Designing an antibody Fv against YbeY

The target was YbeY from Eubacteriales, an endoribonuclease involved in ribosomal RNA maturation.

Target sequence: MTLFIENELEEAVPEEVRAWMEASVQAVCDYVECPYDYEVGITVTDNAGIRELNLEHRGKDTPTDVLSFPMTAYPEPGDFALLEEDTEAFNPDTGELVLGDMVLSLEKAKEQAEDYGHSLEREVSFLVVHSMLHLFGYDHEEPRQEERMLQAQKEVLARMGVGR

Starting Fv: VH: EVQLVESGGGLVQPGRSLRLSCTTSGFTFGISIMSWFRQAPGKGLEWVGFILLDVIDETAEYAAFVKGRFTISRDDSRSIAYLQMTSLKPEDTAVYYCSRKPYLDNEKDYWGQGTLVTVSS VL: DILMTQTPLSLSVTPGQPASISCKSSQSRKKKNGNNKYYWYLQKPGQSPQLLIYENTIPASGVPERFSGSGSGTDFTLKIRRVEAEDVGVYYCMQHRGGEYTFGQGTKVEIK

The site was largely helical, running from Lys108 to His130 and from Pro143 to Leu157, with loops alongside. Binder residues carry a VH or VL label, target residues carry none, and numbering is sequential along each chain. Every structure and binding outcome here was computed, not measured.

The first variant combined VH I56R, L104P and D105G, and was predicted to impair binding severely. Originally, VH Ile56 and Leu104 both lay against Phe126, and VH Asp105 formed a salt bridge with Arg58. The variant could not be placed reliably, so lost hydrophobic and ionic contacts are only a plausible explanation.

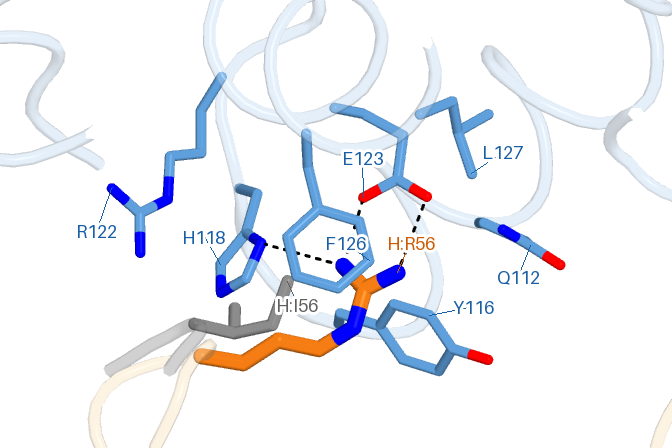
VH I56R near His118, Arg122 and Phe126, with the old side chain gray, the new one orange and target residues blue. These views use one predicted model apiece and draw its polar contacts as dashes; the discussion ignores those that don't recur across predictions.

VH P102Y and Y103G with VL H96R were predicted to destabilize the complex greatly. Again the binding geometry was uncertain. VH Tyr103 had contacted Tyr116 and Phe126 and hydrogen-bonded to Glu123, which glycine has no side chain to do, though the other mutations may share the blame.

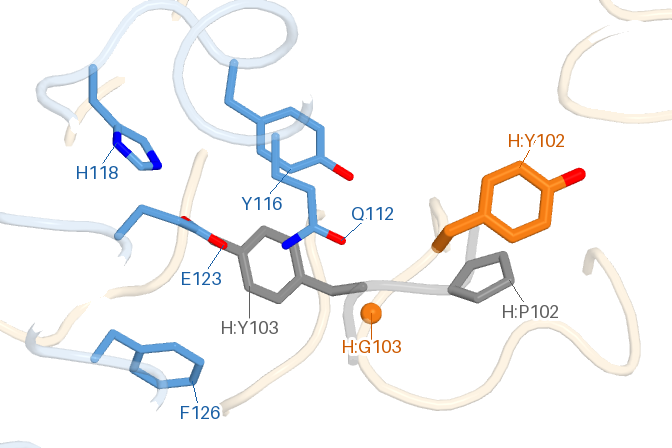
VH Y103G and P102Y near Tyr116, Glu123 and Phe126.

With VH I33L, V55Y and D57E, the prediction was for impaired binding. VH Ile33 had rested on Tyr116, and VH Val55 on Phe126, Gln153 and Lys154. Tyrosine may have been too bulky there, but no dependable arrangement emerged to show it.

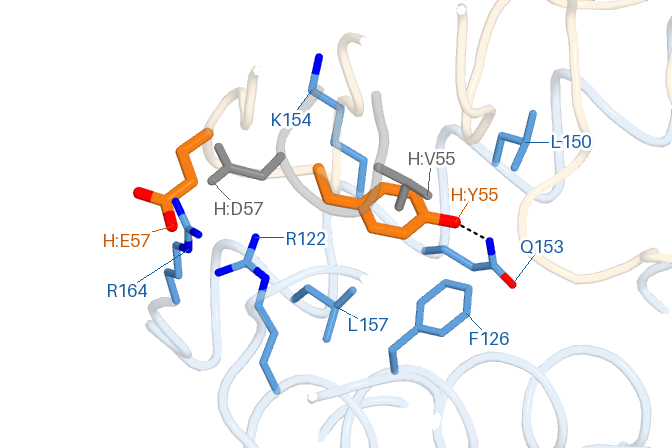
VH V55Y and D57E near Arg122, Phe126 and Lys154.

VH I56L alone was predicted to improve binding, and this variant became the current lead. Leucine kept the contacts with His118 and Phe126 and also packed against Arg122. Moving the branch point one carbon outward probably gave a closer fit.

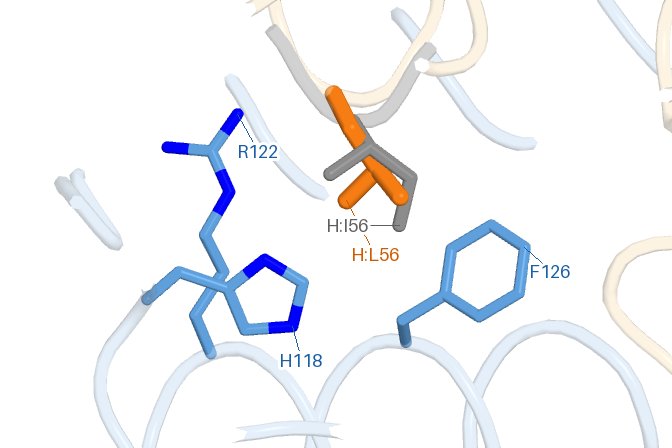
VH I56L beside His118, Arg122 and Phe126.

Next came VH F29E, D54E and Y103L, predicted to destabilize the complex badly. Their contacts could not be established. Leucine cannot make the hydrogen bonds that VH Tyr103 made to His118 and Glu123. The glutamates may also have disturbed the VH Asp54 salt bridge with Lys154 or the VH Phe29 backbone bond to Glu146.

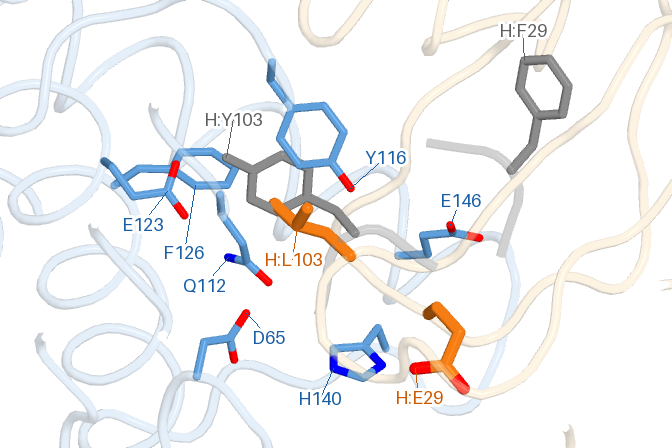
VH Y103L and F29E near Tyr116, Glu123, Phe126 and Glu146.

VH L52N left predicted binding essentially unchanged and was set aside. Packing against Tyr116 gave way to a hydrogen bond with its backbone, while VH Leu56 lost touch with His118. Gain and loss apparently balanced.

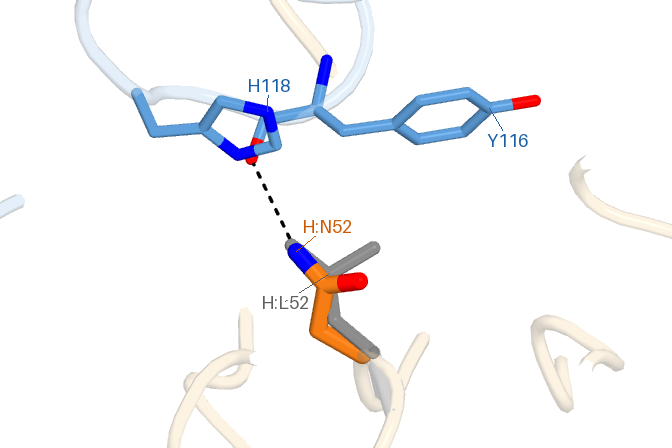
VH L52N beside Tyr116 and His118.

Combining VH I31N with VL R29L and G99T was predicted to stabilize the complex, giving a new lead. VH Asn31 settled against Leu150, which isoleucine had only grazed, and VL Thr99 reached Tyr116. VL position 29 stayed clear of the target. VH Val55 also gained contact with Leu157, and a hydrogen bond to Glu146 shifted from VH Gly30 to VH Thr28. Broader contact probably helped, though no mutation was isolated.

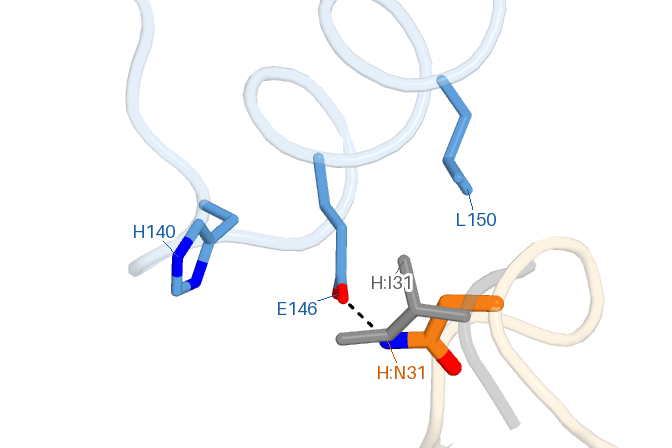
VH I31N near His140, Glu146 and Leu150.

VH T28V and L52N with VL Y101R were predicted to improve binding, and all three were kept. VH Val28 gave up threonine's hydrogen bond but lay along both Glu146 and Glu147. VH Asn52 again bonded to the Tyr116 backbone, and VL Arg101 to the Asp115 backbone, where tyrosine had made no lasting contact. Since VH L52N had been neutral alone, the gain probably came from its partners or the combination.

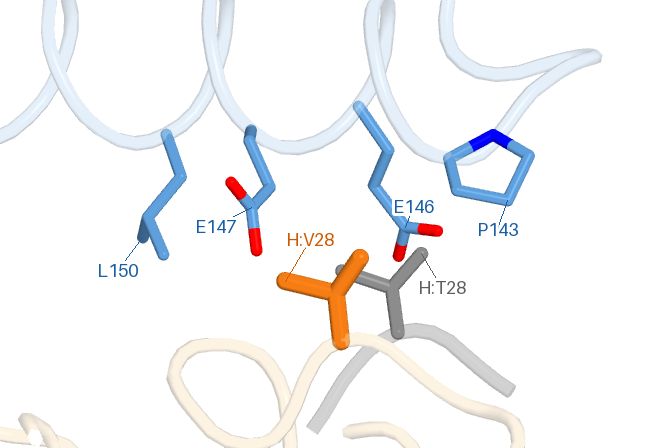
VH T28V near Pro143, Glu146, Glu147 and Leu150.

For VH V55I, predicted binding was about the same, so valine stayed. Isoleucine met the same Phe126, Lys154 and Leu157 and added a backbone hydrogen bond to Arg122. The extra carbon seemed tolerated without being useful.

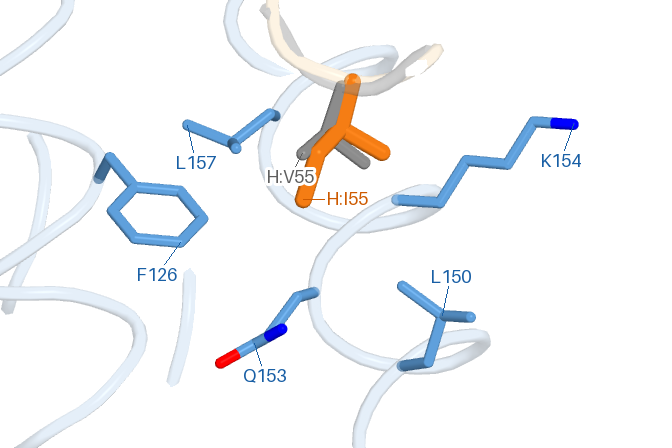
VH V55I beside Phe126, Lys154 and Leu157.

VH D57G with VL T57S and H96V was predicted to stabilize the complex, and this variant took over as the current lead. VH Gly57 surrendered a salt bridge with Arg122 and a hydrogen bond to the Arg164 backbone. VL Val96 only brushed Asp115, where histidine had packed, and VL position 57 remained out of contact. These losses do not explain the gain, although VH Asn52 acquired a hydrogen bond to His118, perhaps because glycine let its loop relax.

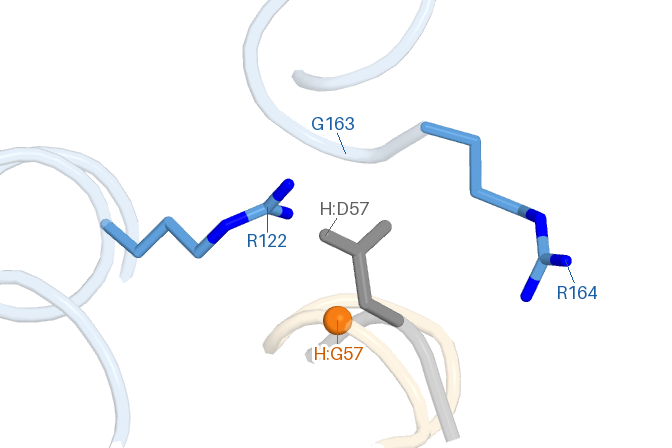
VH D57G near Arg122, Gly163 and Arg164.

Impaired binding was predicted for VH N31D, F50Q and L104M. VH Asn31 had been hydrogen-bonding to Glu146, and aspartate put a like charge there instead, probably causing repulsion. VH Gln50 exchanged aromatic packing on Tyr116 for a bond to the Asp115 backbone. VH Met104 extended leucine's contacts to Asp65 and Leu127, but the variant was still dropped.

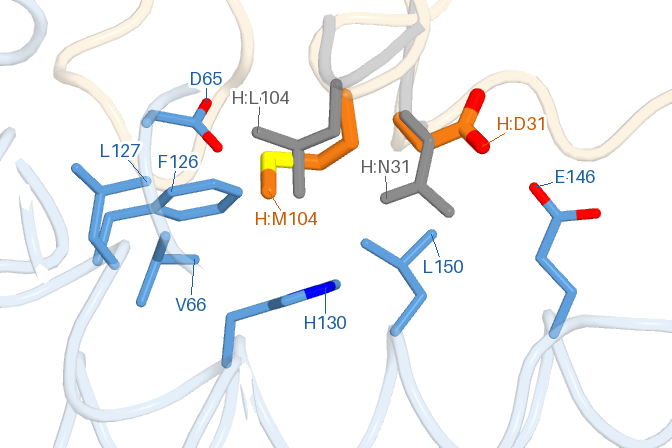
VH L104M and N31D near Phe126, His130, Glu146 and Leu150.

VH E58G and K101Q with VL G98L were predicted to destabilize the complex. VH Lys101 had lain against Tyr116, which the shorter glutamine scarcely reached. VL Leu98 gained contact with Glu114, and VH position 58 made none either way. Poorer coverage of Tyr116 may have been the cost.

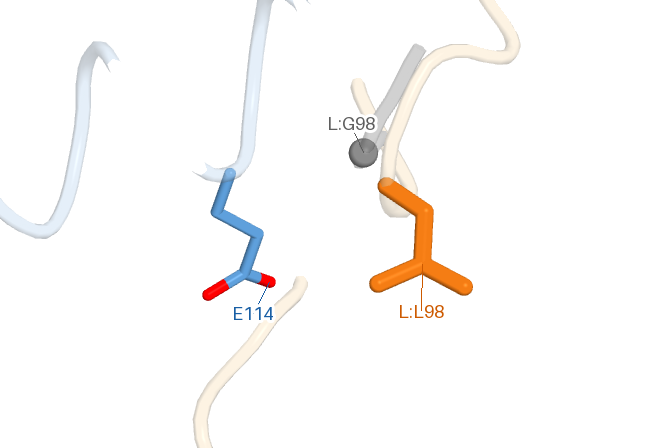
VL G98L beside Glu114.

VH N52F and L104I with VL T99V brought a large predicted impairment of binding. VH Phe52 still touched Tyr116 and His118 but could not replace asparagine's hydrogen bonds. The other two residues kept their partners. Meanwhile, VH Leu56 lost packing on His118 and Arg122, and VH Tyr103 on His118, suggesting that the new ring crowded its neighbors.

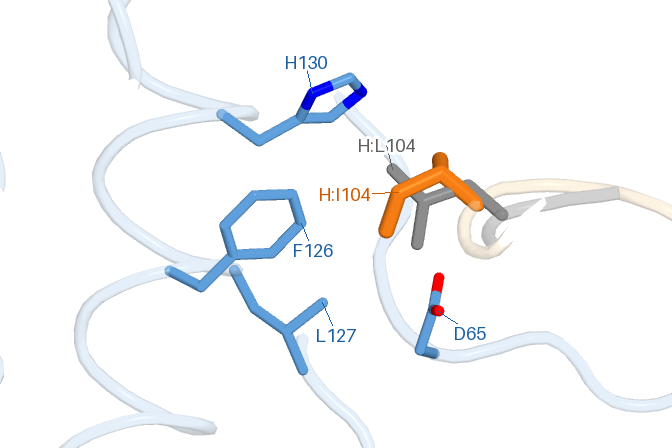
VH L104I near Phe126, Leu127 and His130.

The variant with VH N31G and VL G98E and R101L was predicted to destabilize the complex sharply. VH Gly31 lost the Glu146 hydrogen bond and most contact with Leu150. VL Leu101 lost the Asp115 backbone bond, and VL Glu98, perhaps repelled by Glu114 and Asp115, found no partner. The VL Lys37 salt bridge to Glu111 and the VL Thr99 contact with Tyr116 also vanished. New bonds from VH Thr59 to the target backbone apparently could not compensate.

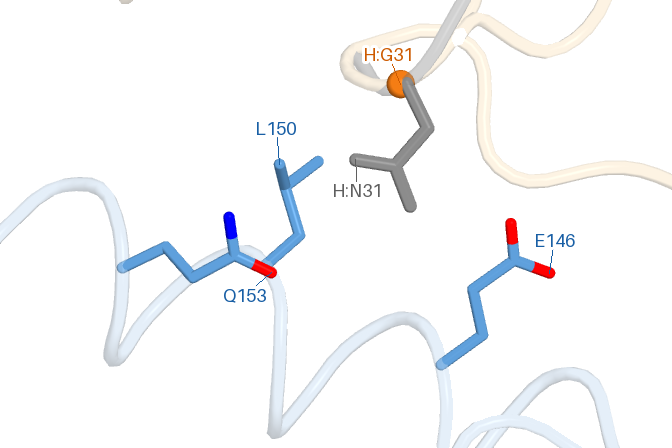
VH N31G near Glu146, Leu150 and Gln153.

VH V55I and L56T with VL T99K were predicted to impair binding greatly. VH Ile55, neutral earlier, kept valine's partners, so suspicion falls on the others. VH Thr56 hydrogen-bonded to Arg122 and touched Leu157 but abandoned His118 and Phe126. VL Lys99 moved from Tyr116 to Gly117, and VH Asn52 lost its bond to His118.

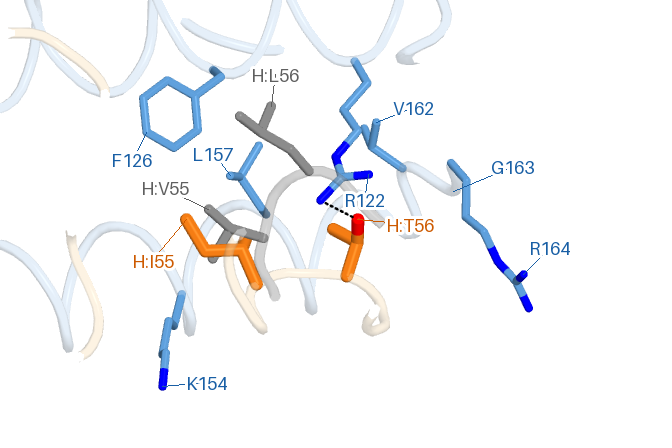
VH V55I and L56T near Arg122, Phe126 and Leu157.

VH L104H made no appreciable difference to predicted binding, and leucine was retained. Histidine preserved the contacts with Phe126 and His130 and added a hydrogen bond to Asp65. The cost of burying a polar ring may have offset that bond.

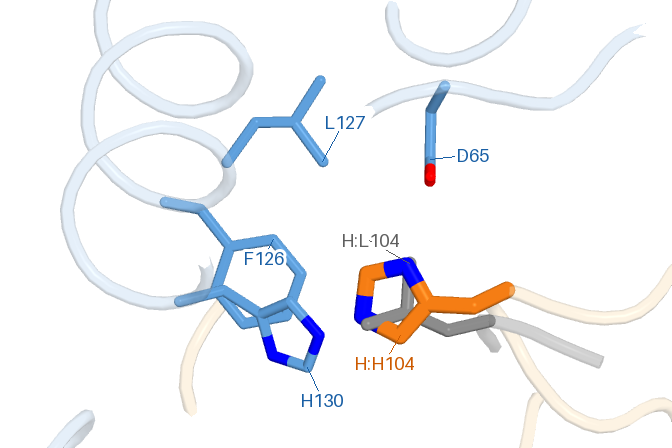
VH L104H beside Asp65, Phe126 and His130.

The best design therefore carried VH T28V, I31N, L52N, I56L and D57G, with VL R29L, T57S, H96V, G99T and Y101R. It was predicted to bind far better than the starting Fv, with a confidently modelled interface.

Final Fv: VH: EVQLVESGGGLVQPGRSLRLSCTTSGFVFGNSIMSWFRQAPGKGLEWVGFINLDVLGETAEYAAFVKGRFTISRDDSRSIAYLQMTSLKPEDTAVYYCSRKPYLDNEKDYWGQGTLVTVSS VL: DILMTQTPLSLSVTPGQPASISCKSSQSLKKKNGNNKYYWYLQKPGQSPQLLIYENSIPASGVPERFSGSGSGTDFTLKIRRVEAEDVGVYYCMQVRGTERTFGQGTKVEIK

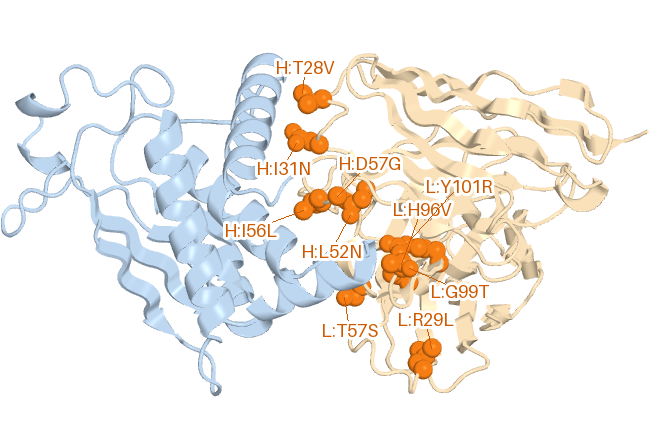
The final complex, with the target pale blue, the binder pale orange and side chains that differ from the start as orange spheres.

The predictions favored a binder that surrounded the target's Tyr116 and Phe126. VH Ile33, Phe50 and Lys101 and VL Thr99 covered Tyr116. Aliphatic side chains at VH 53, 55, 56 and 104 covered Phe126, with leucine preferred at 56, isoleucine tolerated at 55 and histidine at 104. VH Tyr103 spanned both rings, hydrogen-bonding to His118 and Glu123.

Around that core, the favored design used small amides at VH 31 and 52 to bond with Glu146, His118 and the Tyr116 backbone, and valine at VH 28 to lie along the Glu146 helix. VL Lys37 and Arg101 served the acidic Glu111 and Asp115 patch, while VL Glu55 and VH Glu107 paired with Lys108 and Lys60.

The predictions argued against acidic residues facing Glu146 or Asp115, aromatic bulk at VH 52 or 55, polar residues at VH 56, and replacing VH Tyr103, although those warnings all rest on variants with several mutations.